# Side-chain requirements of a minibinder against an AbiEi antitoxin domain protein

Target, an AbiEi antitoxin C-terminal domain-containing protein from Micromonosporaceae: MRCGATCSPTELRSGAWRSLFRGIYADASLAITHRDRCLAVCRYLLPADGAVAGRSAAALYGAGDAANAIEVVVPRRSRFGPVRGLAIHSADLAEADVRDLNGVRVTTPVRTCWDLAQWLDVVETVVLLDILVRRRLVTVADLETYARGKRGTRGWRRLITAATLVDPGAESPPESRLRVRLVQAGLPRPVTQYVIERDGAFVARVDLAWPAYKIAVEDDGTWHAASDQLHRDRRRLNRVLGADWVVLHVTAQRLRDDFAGFVEEVRAALRSRARRR

Starting minibinder, 92 residues: MDNKEIRKIVEKQAKEVEKKLLEAIEENKDKDVPEITVSKPASTKLKSGKYLDTFYYAEYNKKTGEIRLIELIKEEKKKEPSGKWKINLPKD

Folding the sequences together gives this model.
Amino acid sequence: MRCGATCSPTELRSGAWRSLFRGIYADASLAITHRDRCLAVCRYLLPADGAVAGRSAAALYGAGDAANAIEVVVPRRSRFGPVRGLAIHSADLAEADVRDLNGVRVTTPVRTCWDLAQWLDVVETVVLLDILVRRRLVTVADLETYARGKRGTRGWRRLITAATLVDPGAESPPESRLRVRLVQAGLPRPVTQYVIERDGAFVARVDLAWPAYKIAVEDDGTWHAASDQLHRDRRRLNRVLGADWVVLHVTAQRLRDDFAGFVEEVRAALRSRARRR
Amino acid sequence: MDNKEIRKIVEKQAKEVEKKLLEAIEENKDKDVPEITVSKPASTKLKSGKYLDTFYYAEYNKKTGEIRLIELIKEEKKKEPSGKWKINLPKD
């Protein structure tokens, strides 16, 4: 139930209160957002020198989904907790690492990327970094500069490693995940969202490509929500074949159940094309 | 803690926040911003001698025309500083 432009206090107040955290309440009739929870954390739970961080910060920047627990970082001198509903990290945290985002104390985009690289595996880190870079909230150069400024601290190379894998051309988390997994499996780095042309004319745009080999990879299950591409799939296939490209399709099920087999299929296709060239 | 006392405080604050949001909408009607948020922290002494810490904010989404009114409350033993009105015009 949502309040309209003419809401009265009575209409917004059902007389019942929902606990967000121990001792902290909001009106039970509201659809509470991630930002609302972050505001409550900043107002009532977080030391003044701490910030919303990690995946919770990334979600505020439009990257990824919020977890149930709000992730925060505080300087070691301000360590606190445990607190139900918070995931609390302590680390060196400079004043320059924190900003105000629409009322929420949150790590800057570059510091958010640093924390993600420390707390998540590299694949999931790059998924979020691709989005943050695509949204122009941070650059790869910013990531590298920040990481080198942390030289000598534990894990400083983790951000550099993730930054080398970033490609803001990826249009979805599954594309980023597939790309990074293929590179980790030892395949050459593909080009994202590559436009296939024949005689200067548009043929197709593919998720991942090795243009020198005319090999492409697509995840069948995720991108069909783009309605224009669904309507053109049959004609598109004919044009791609006519341009002497091979498109290897992979389902989410195969990626879960037989990723190694898919890697072998791609490797074989690349080797076959290398011999033809 | 008396729900009637708390309800009276909350209702007064909700009216103040709504008025402030409507003023901010008018003052910024010519700006190309997707939303407007106003907020104010407050601390009110209760009959018990404790304090009701409230953080009330209201959001206007220009694209949908929707208004959200959110109030967070906590009972405290110590008065927290009252804040000034904050008006946020998010850039991102």
């Amino acid at each position: 139930m949502r309040c309209g432009a003419t809401c009265s206090p009575t209409e917004l107040r059902s007389g019942a209160w929902r606990s967000l955290f121990r001792g902290i309440y909001a009106d039970a009739s509201l659809a509470i957002t991630h930002r609302d929870r972050c505001l409550a954390v900043c107002r009532y739970l977080l030391p003044a020198d701490g910030a919303v961080a990690g995946r919770s910060a990334a979600a505020l920047y439009g990257a990824g989904d919020a977890a149930n627990a709000i992730e925060v970082v505080v300087p070691r001198r301000s360590r606190f907790g445990p607190v139900r509903g918070l995931a609390i990290h302590s680390a060196d945290l400079a004043e320059a690492d924190v900003r105000d985002l629409n009322g929420v104390r949150v790590t800057t985009p570059v510091r958010t990327c640093w924390d993600l690289a420390q707390w998540l595996d590299v694949v999931e880190t790059v998924v979020l970094l691709d989005i943050l870079v695509r949204r122009r909230l941070v650059t790869v150069a910013d990531l590298e500069t920040y990481a080198r400024g942390k030289r000598g601290t534990r894990g400083w190379r983790r951000l550099i490693t993730a930054a080398t894998l970033v490609d803001p051309g990826a249009e979805s988390p599954p594309e980023s995940r597939l790309r990074v997994r293929l590179v980790q499996a030892g395949l050459p780095r593909p080009v994202t969202q590559y436009v296939i042309e024949r005689d200067g004319a548009f043929v197709a745009r593919v998720d991942l490509a090795w243009p020198a080999y005319k090999i492409a990879v697509e995840d069948d299950g995720t991108w069909h929500a783009a309605s224009d591409q669904l309507h053109r799939d049959r004609r598109r296939l004919n044009r791609v074949l006519g341009a002497d490209w091979v498109v290897l399709h992979v389902t989410a099920q195969r990626l879960r159940d037989d990723f190694a087999g898919f890697v072998e299929e791609v490797r074989a296709a690349l080797r076959s094309r290398a011999r033809r060239r | 803690m008396d729900n009637k006392e708390i309800r009276k405080i909350v209702e007064k604050q909700a009216k103040e926040v709504e008025k402030k949001l409507l003023e901010a909408i008018e003052e910024n009607k010519d700006k190309d911003v997707p939303e407007i948020t106003v907020s104010k922290p407050a601390s009110t002494k209760l009959k018990s001698g404790k304090y009701l810490d409230t953080f009330y904010y209201a959001e206007y989404n220009k694209k949908t025309g929707e208004i959200r009114l959110i109030e967070l409350i906590k009972e405290e033993k110590k008065k927290e500083p009252s804040g000034k009105w904050k008006i946020n015009l998010p850039k991102d």

The site lies in the target's N-terminal region. The binder's first helix rests against target Pro9, Arg13 and Trp17, while its second strand crosses a helical surface bearing target Arg35, Asp36, Leu39, Arg43 and Tyr44. Its third strand pairs with the backbone of target Tyr25 and reaches the nonpolar target residues Ile24, Ala26 and Leu30.

All structures and outcomes here come from prediction rather than measurement. Each variant is made from, and compared with, the best design so far.

## The fourth strand and first helix

Predicted binding strength for the N88S variant is about level with that of the starting design. Binder Asn88, on the fourth strand, has no persistent target partner, and the smaller serine only grazes target Asn102. The pose shifts and binder Ala14 leaves target Pro9, apparently with little net effect. The mutation is not carried forward.

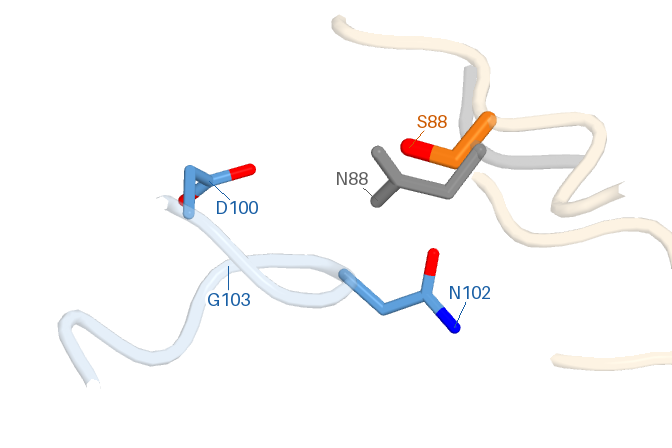
N88S beside target Asp100, Asn102 and Gly103, with the old side chain in gray, the new one in orange and target residues in blue. In every panel, a dashed line is a polar contact in that particular model; the text counts only contacts that most of the models share.

In silico, the E11Y variant's affinity improves greatly over the starting design. Binder Glu11, on the first helix, merely brushes target Pro9, whereas tyrosine lies against target Glu11 and Leu12. Binder Asn3 gains a hydrogen bond to target Trp17, and binder Ile6 and Arg7 settle against the same ring, although binder Ala14 loses target Pro9. Replacing a carboxylate near an acidic target residue with a broad, neutral ring plausibly seats the helix better. E11Y is carried forward.

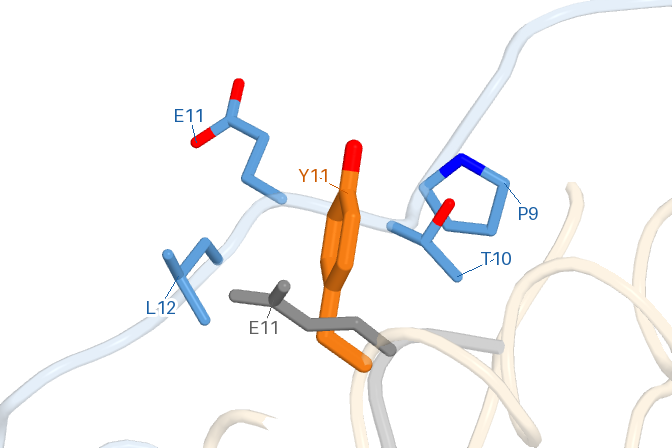
E11Y with target Pro9, Thr10, Glu11 and Leu12.

With R7K in place, the binder is predicted to underperform the best design so far. Binder Arg7 hydrogen-bonds to the backbone of target Arg13 and Gly15, leans on target Trp17 and forms a salt bridge with target Asp27. Lysine keeps none of these, yet remains near the like charge of target Arg13. Binder Asn3 and Ile6 also lose target Trp17. The position therefore seems to need arginine's flat, multiply hydrogen-bonding guanidinium group as well as its charge.

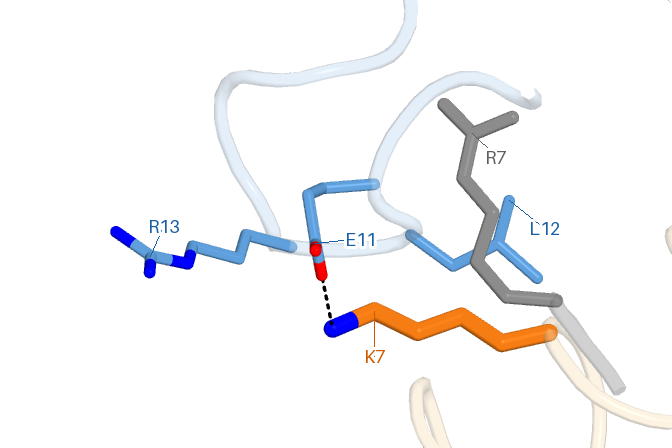
R7K near target Glu11, Leu12 and Arg13, with the old binder laid onto the new pose.

## The second and third strands

The T54F variant's modelled engagement with the target fades relative to the best design so far. Threonine and phenylalanine at this second-strand position both only skim target Tyr44, so the ring adds little. Elsewhere, binder Arg7 loses target Trp17 and Asp27, and binder Ile67 loses target Pro9, suggesting that the extra bulk disturbs the fit indirectly.

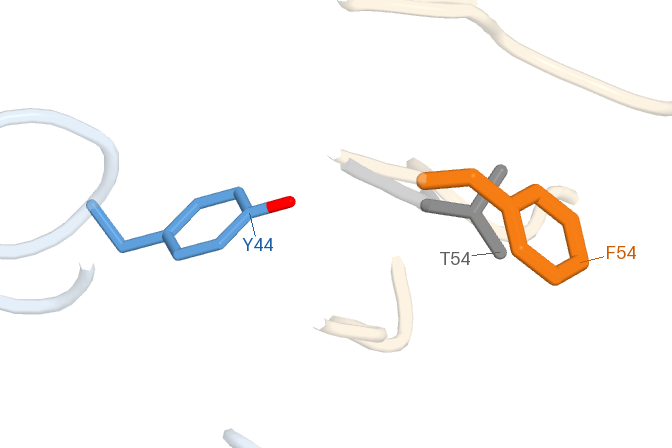
T54F beside target Tyr44.

According to the prediction, the I70E variant binds far worse than the best design so far. Binder Ile70, on the third strand, sits against target Leu30 and Asp36. The variant cannot be placed reliably on the target, so its contacts are unknown. Glutamate would probably both remove nonpolar contact and force a negative charge against target Asp36.

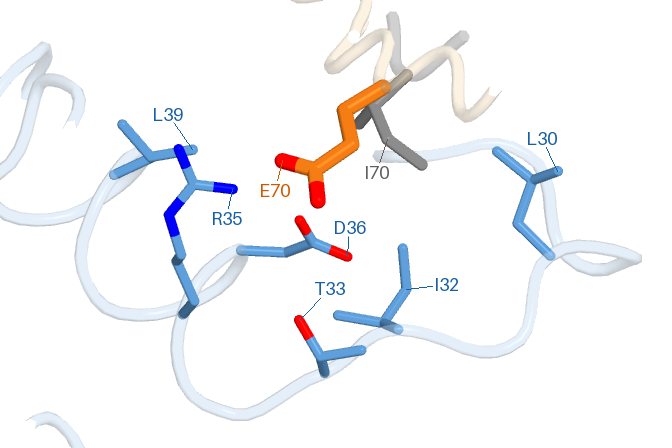
I70E laid onto the earlier design's pose, with target Leu30, Ile32, Thr33, Arg35, Asp36 and Leu39.

Of the best design so far and the E66A variant, the better predicted binder is the former. Neither glutamate nor alanine at this third-strand position makes a lasting target contact. Binder Glu71 gains contact with target Trp17, but binder Asn3 and Arg7 lose it, and the salt bridge to target Asp27 disappears. Local contacts do not explain these distant changes.

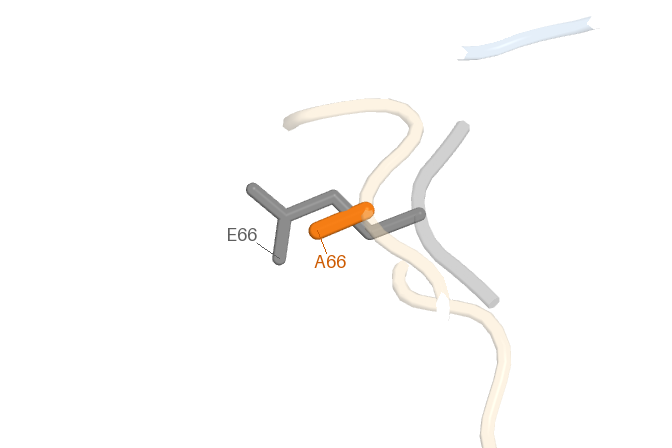
E66A, with no target residue close enough to be drawn.

Computed binding strength for the K74I variant is far lower than for the best design so far. Binder Lys74, on the third strand, lies against target Ile24 and Tyr44, while the isoleucine variant yields no trustworthy pose. Lysine's flexible chain may supply nonpolar contact while leaving its charge in water, an arrangement that a shorter, β-branched residue cannot copy.

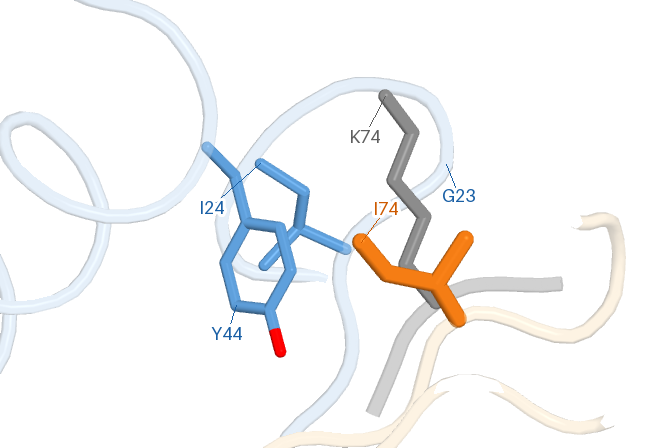
K74I with target Gly23, Ile24 and Tyr44.

In silico, the L69Y variant's affinity declines relative to the best design so far. Both side chains at this third-strand position touch target Pro9, so the contacts leave the decline unexplained. The larger, more polar tyrosine may simply fit less comfortably.

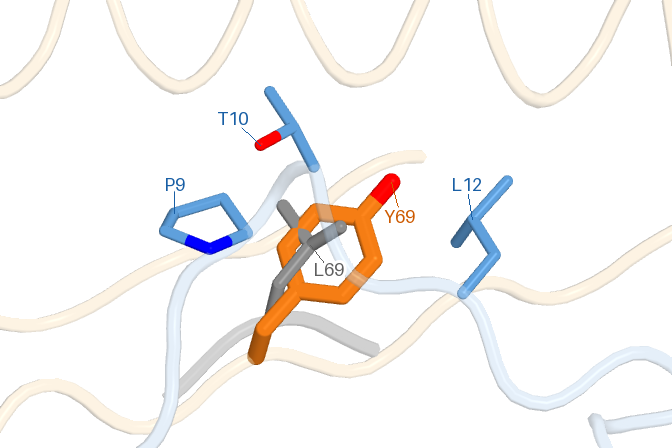
L69Y with target Pro9, Thr10 and Leu12.

## Around target Pro9 and Thr10

With K15H in place, the binder is expected to fall short of the best design so far. Binder Lys15 reaches from the first helix to target Thr10, whereas histidine finds no stable partner. Binder Asn3 and Arg7 again lose target Trp17, and Arg7 also loses target Asp27. Lysine's reach may help hold the whole helix in position.

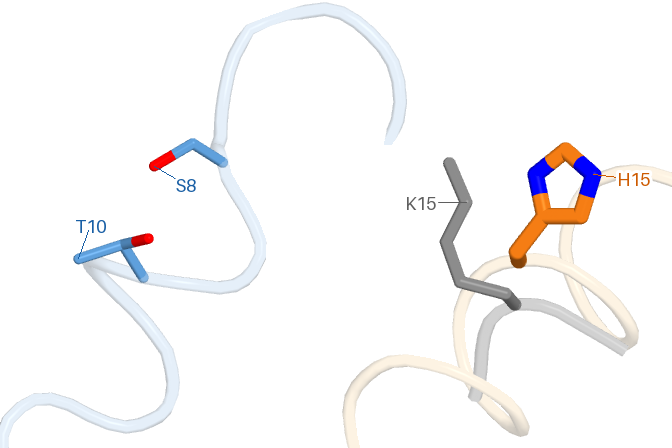
K15H near target Ser8 and Thr10.

The I67N variant's engagement is predicted to weaken against the best design so far. Binder Ile67, on the third strand, contacts target Pro9, while asparagine meets target Cys7 instead. Binder Tyr11, Ala14 and Lys15 take up the proline, but binder Arg7 loses target Trp17 and Asp27, and binder Asp53 loses a hydrogen bond to target Tyr44. A nonpolar residue here seems to support a better overall arrangement.

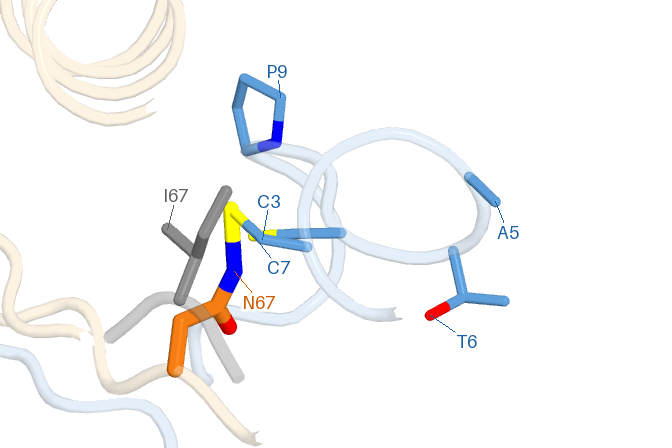
I67N with target Cys3, Ala5, Thr6, Cys7 and Pro9.

## The target surface from Leu30 to Tyr44

According to the prediction, the F55Q variant binds worse than the best design so far. Binder Phe55, on the second strand, rests on target Arg43. Glutamine keeps that contact and adds a backbone hydrogen bond to target Tyr44, but binder Arg7 loses target Trp17 and Asp27. An aromatic face probably suits the target arginine better than a flexible amide does.

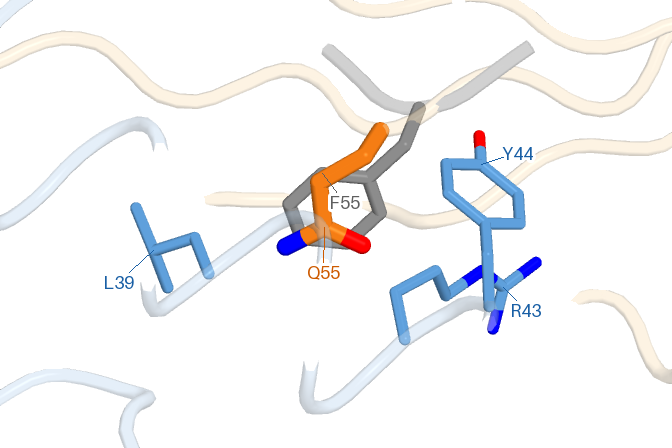
F55Q with target Leu39, Arg43 and Tyr44.

Between the best design so far and the I70L variant, the better predicted binder is the variant. Leucine retains isoleucine's contacts with target Leu30 and Asp36. Binder Arg68 now also touches target Leu30, binder Leu72 settles against target Tyr44, and binder Glu35 forms a salt bridge with target Arg35, while binder Asp53 gives up a hydrogen bond to target Tyr44. Unlike glutamate, leucine preserves the position's nonpolar character, and its different branching may let the strand nestle closer. I70L is carried forward alongside E11Y.

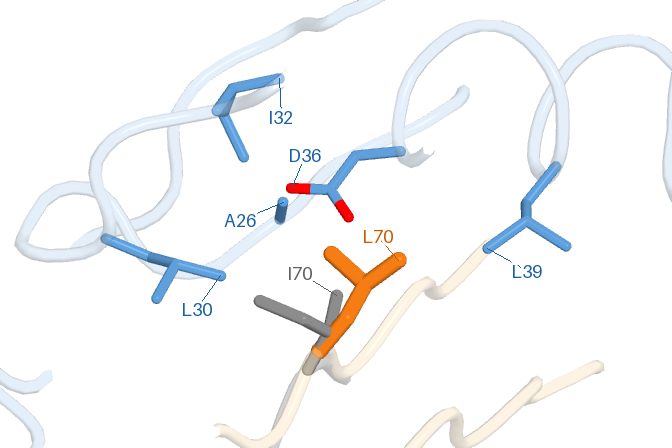
I70L with target Ala26, Leu30, Ile32, Asp36 and Leu39.

## The edge at target Asn102

Predicted binding strength for the P90I variant is lower than for the best design so far. Proline and isoleucine in this binder loop both contact target Asn102. Binder Asp53 regains its hydrogen bond to target Tyr44, and binder Arg7 moves away from the like charge of target Arg13. However, hydrogen bonds from binder Asn3 to target Trp17 and from binder Arg7 to the backbone of target Ala16 are lost. Proline's rigidity may matter, though the local contact offers no explanation.

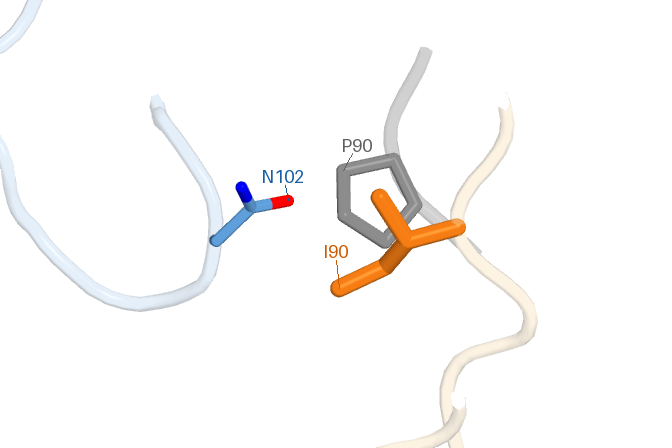
P90I beside target Asn102.

In silico, the E35Q variant's affinity is roughly on par with the best design so far. Binder Glu35, on the first strand, forms a salt bridge with target Arg35 and a hydrogen bond with target Asn102, and glutamine holds neither. Binder Tyr57 also loses target Arg35, and binder Phe55 loses target Leu39. New hydrogen bonds from binder Thr37, Tyr57 and Asn88 to target Asn102 may compensate. The mutation is not kept.

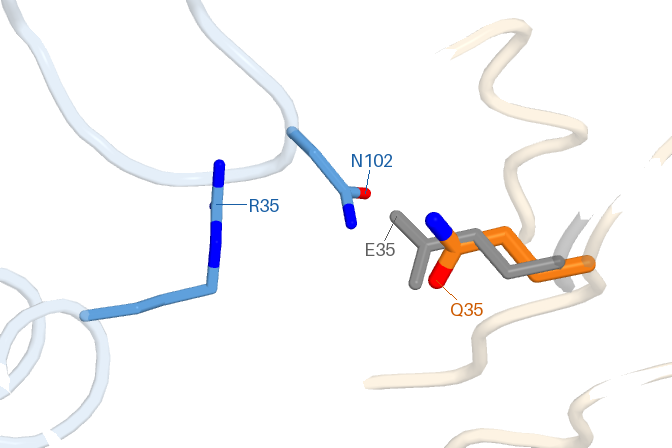
E35Q with target Arg35 and Asn102.

## The interface as a whole

The best design overall is E11Y+I70L, which has a confidently modelled interface and is predicted to bind far better than the start.

Final sequence: MDNKEIRKIVYKQAKEVEKKLLEAIEENKDKDVPEITVSKPASTKLKSGKYLDTFYYAEYNKKTGEIRLLELIKEEKKKEPSGKWKINLPKD

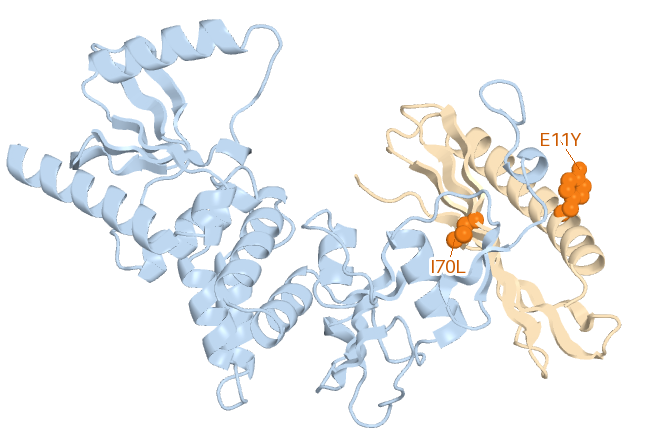
The final complex, with the target in pale blue, the binder in pale orange and the E11Y+I70L side chains as orange spheres.

On the binder's first helix, the predictions favor tyrosine at position 11, which lies against target Thr10 in the final model, arginine at 7 to engage target Trp17 and Asp27, and lysine at 15. Those arginine contacts vanish in several variants with weaker predicted binding, even when the mutation lies elsewhere.

On the binder's strands, they favor an aromatic residue at 55, aliphatic residues at 67 and 69, leucine at 70 and lysine at 74. Binder Leu72 and Ile73 supply backbone hydrogen bonds, although their side-chain preferences are untested. Binder positions 35 and 88 tolerate the polar replacements tried.

Above all, the predictions argue against a negative charge at binder position 70, beside target Asp36, and against isoleucine at 74. They also disfavor phenylalanine at 54 and the replacements tried for binder Glu66 and Pro90, so a residue with little direct target contact is not necessarily free to change.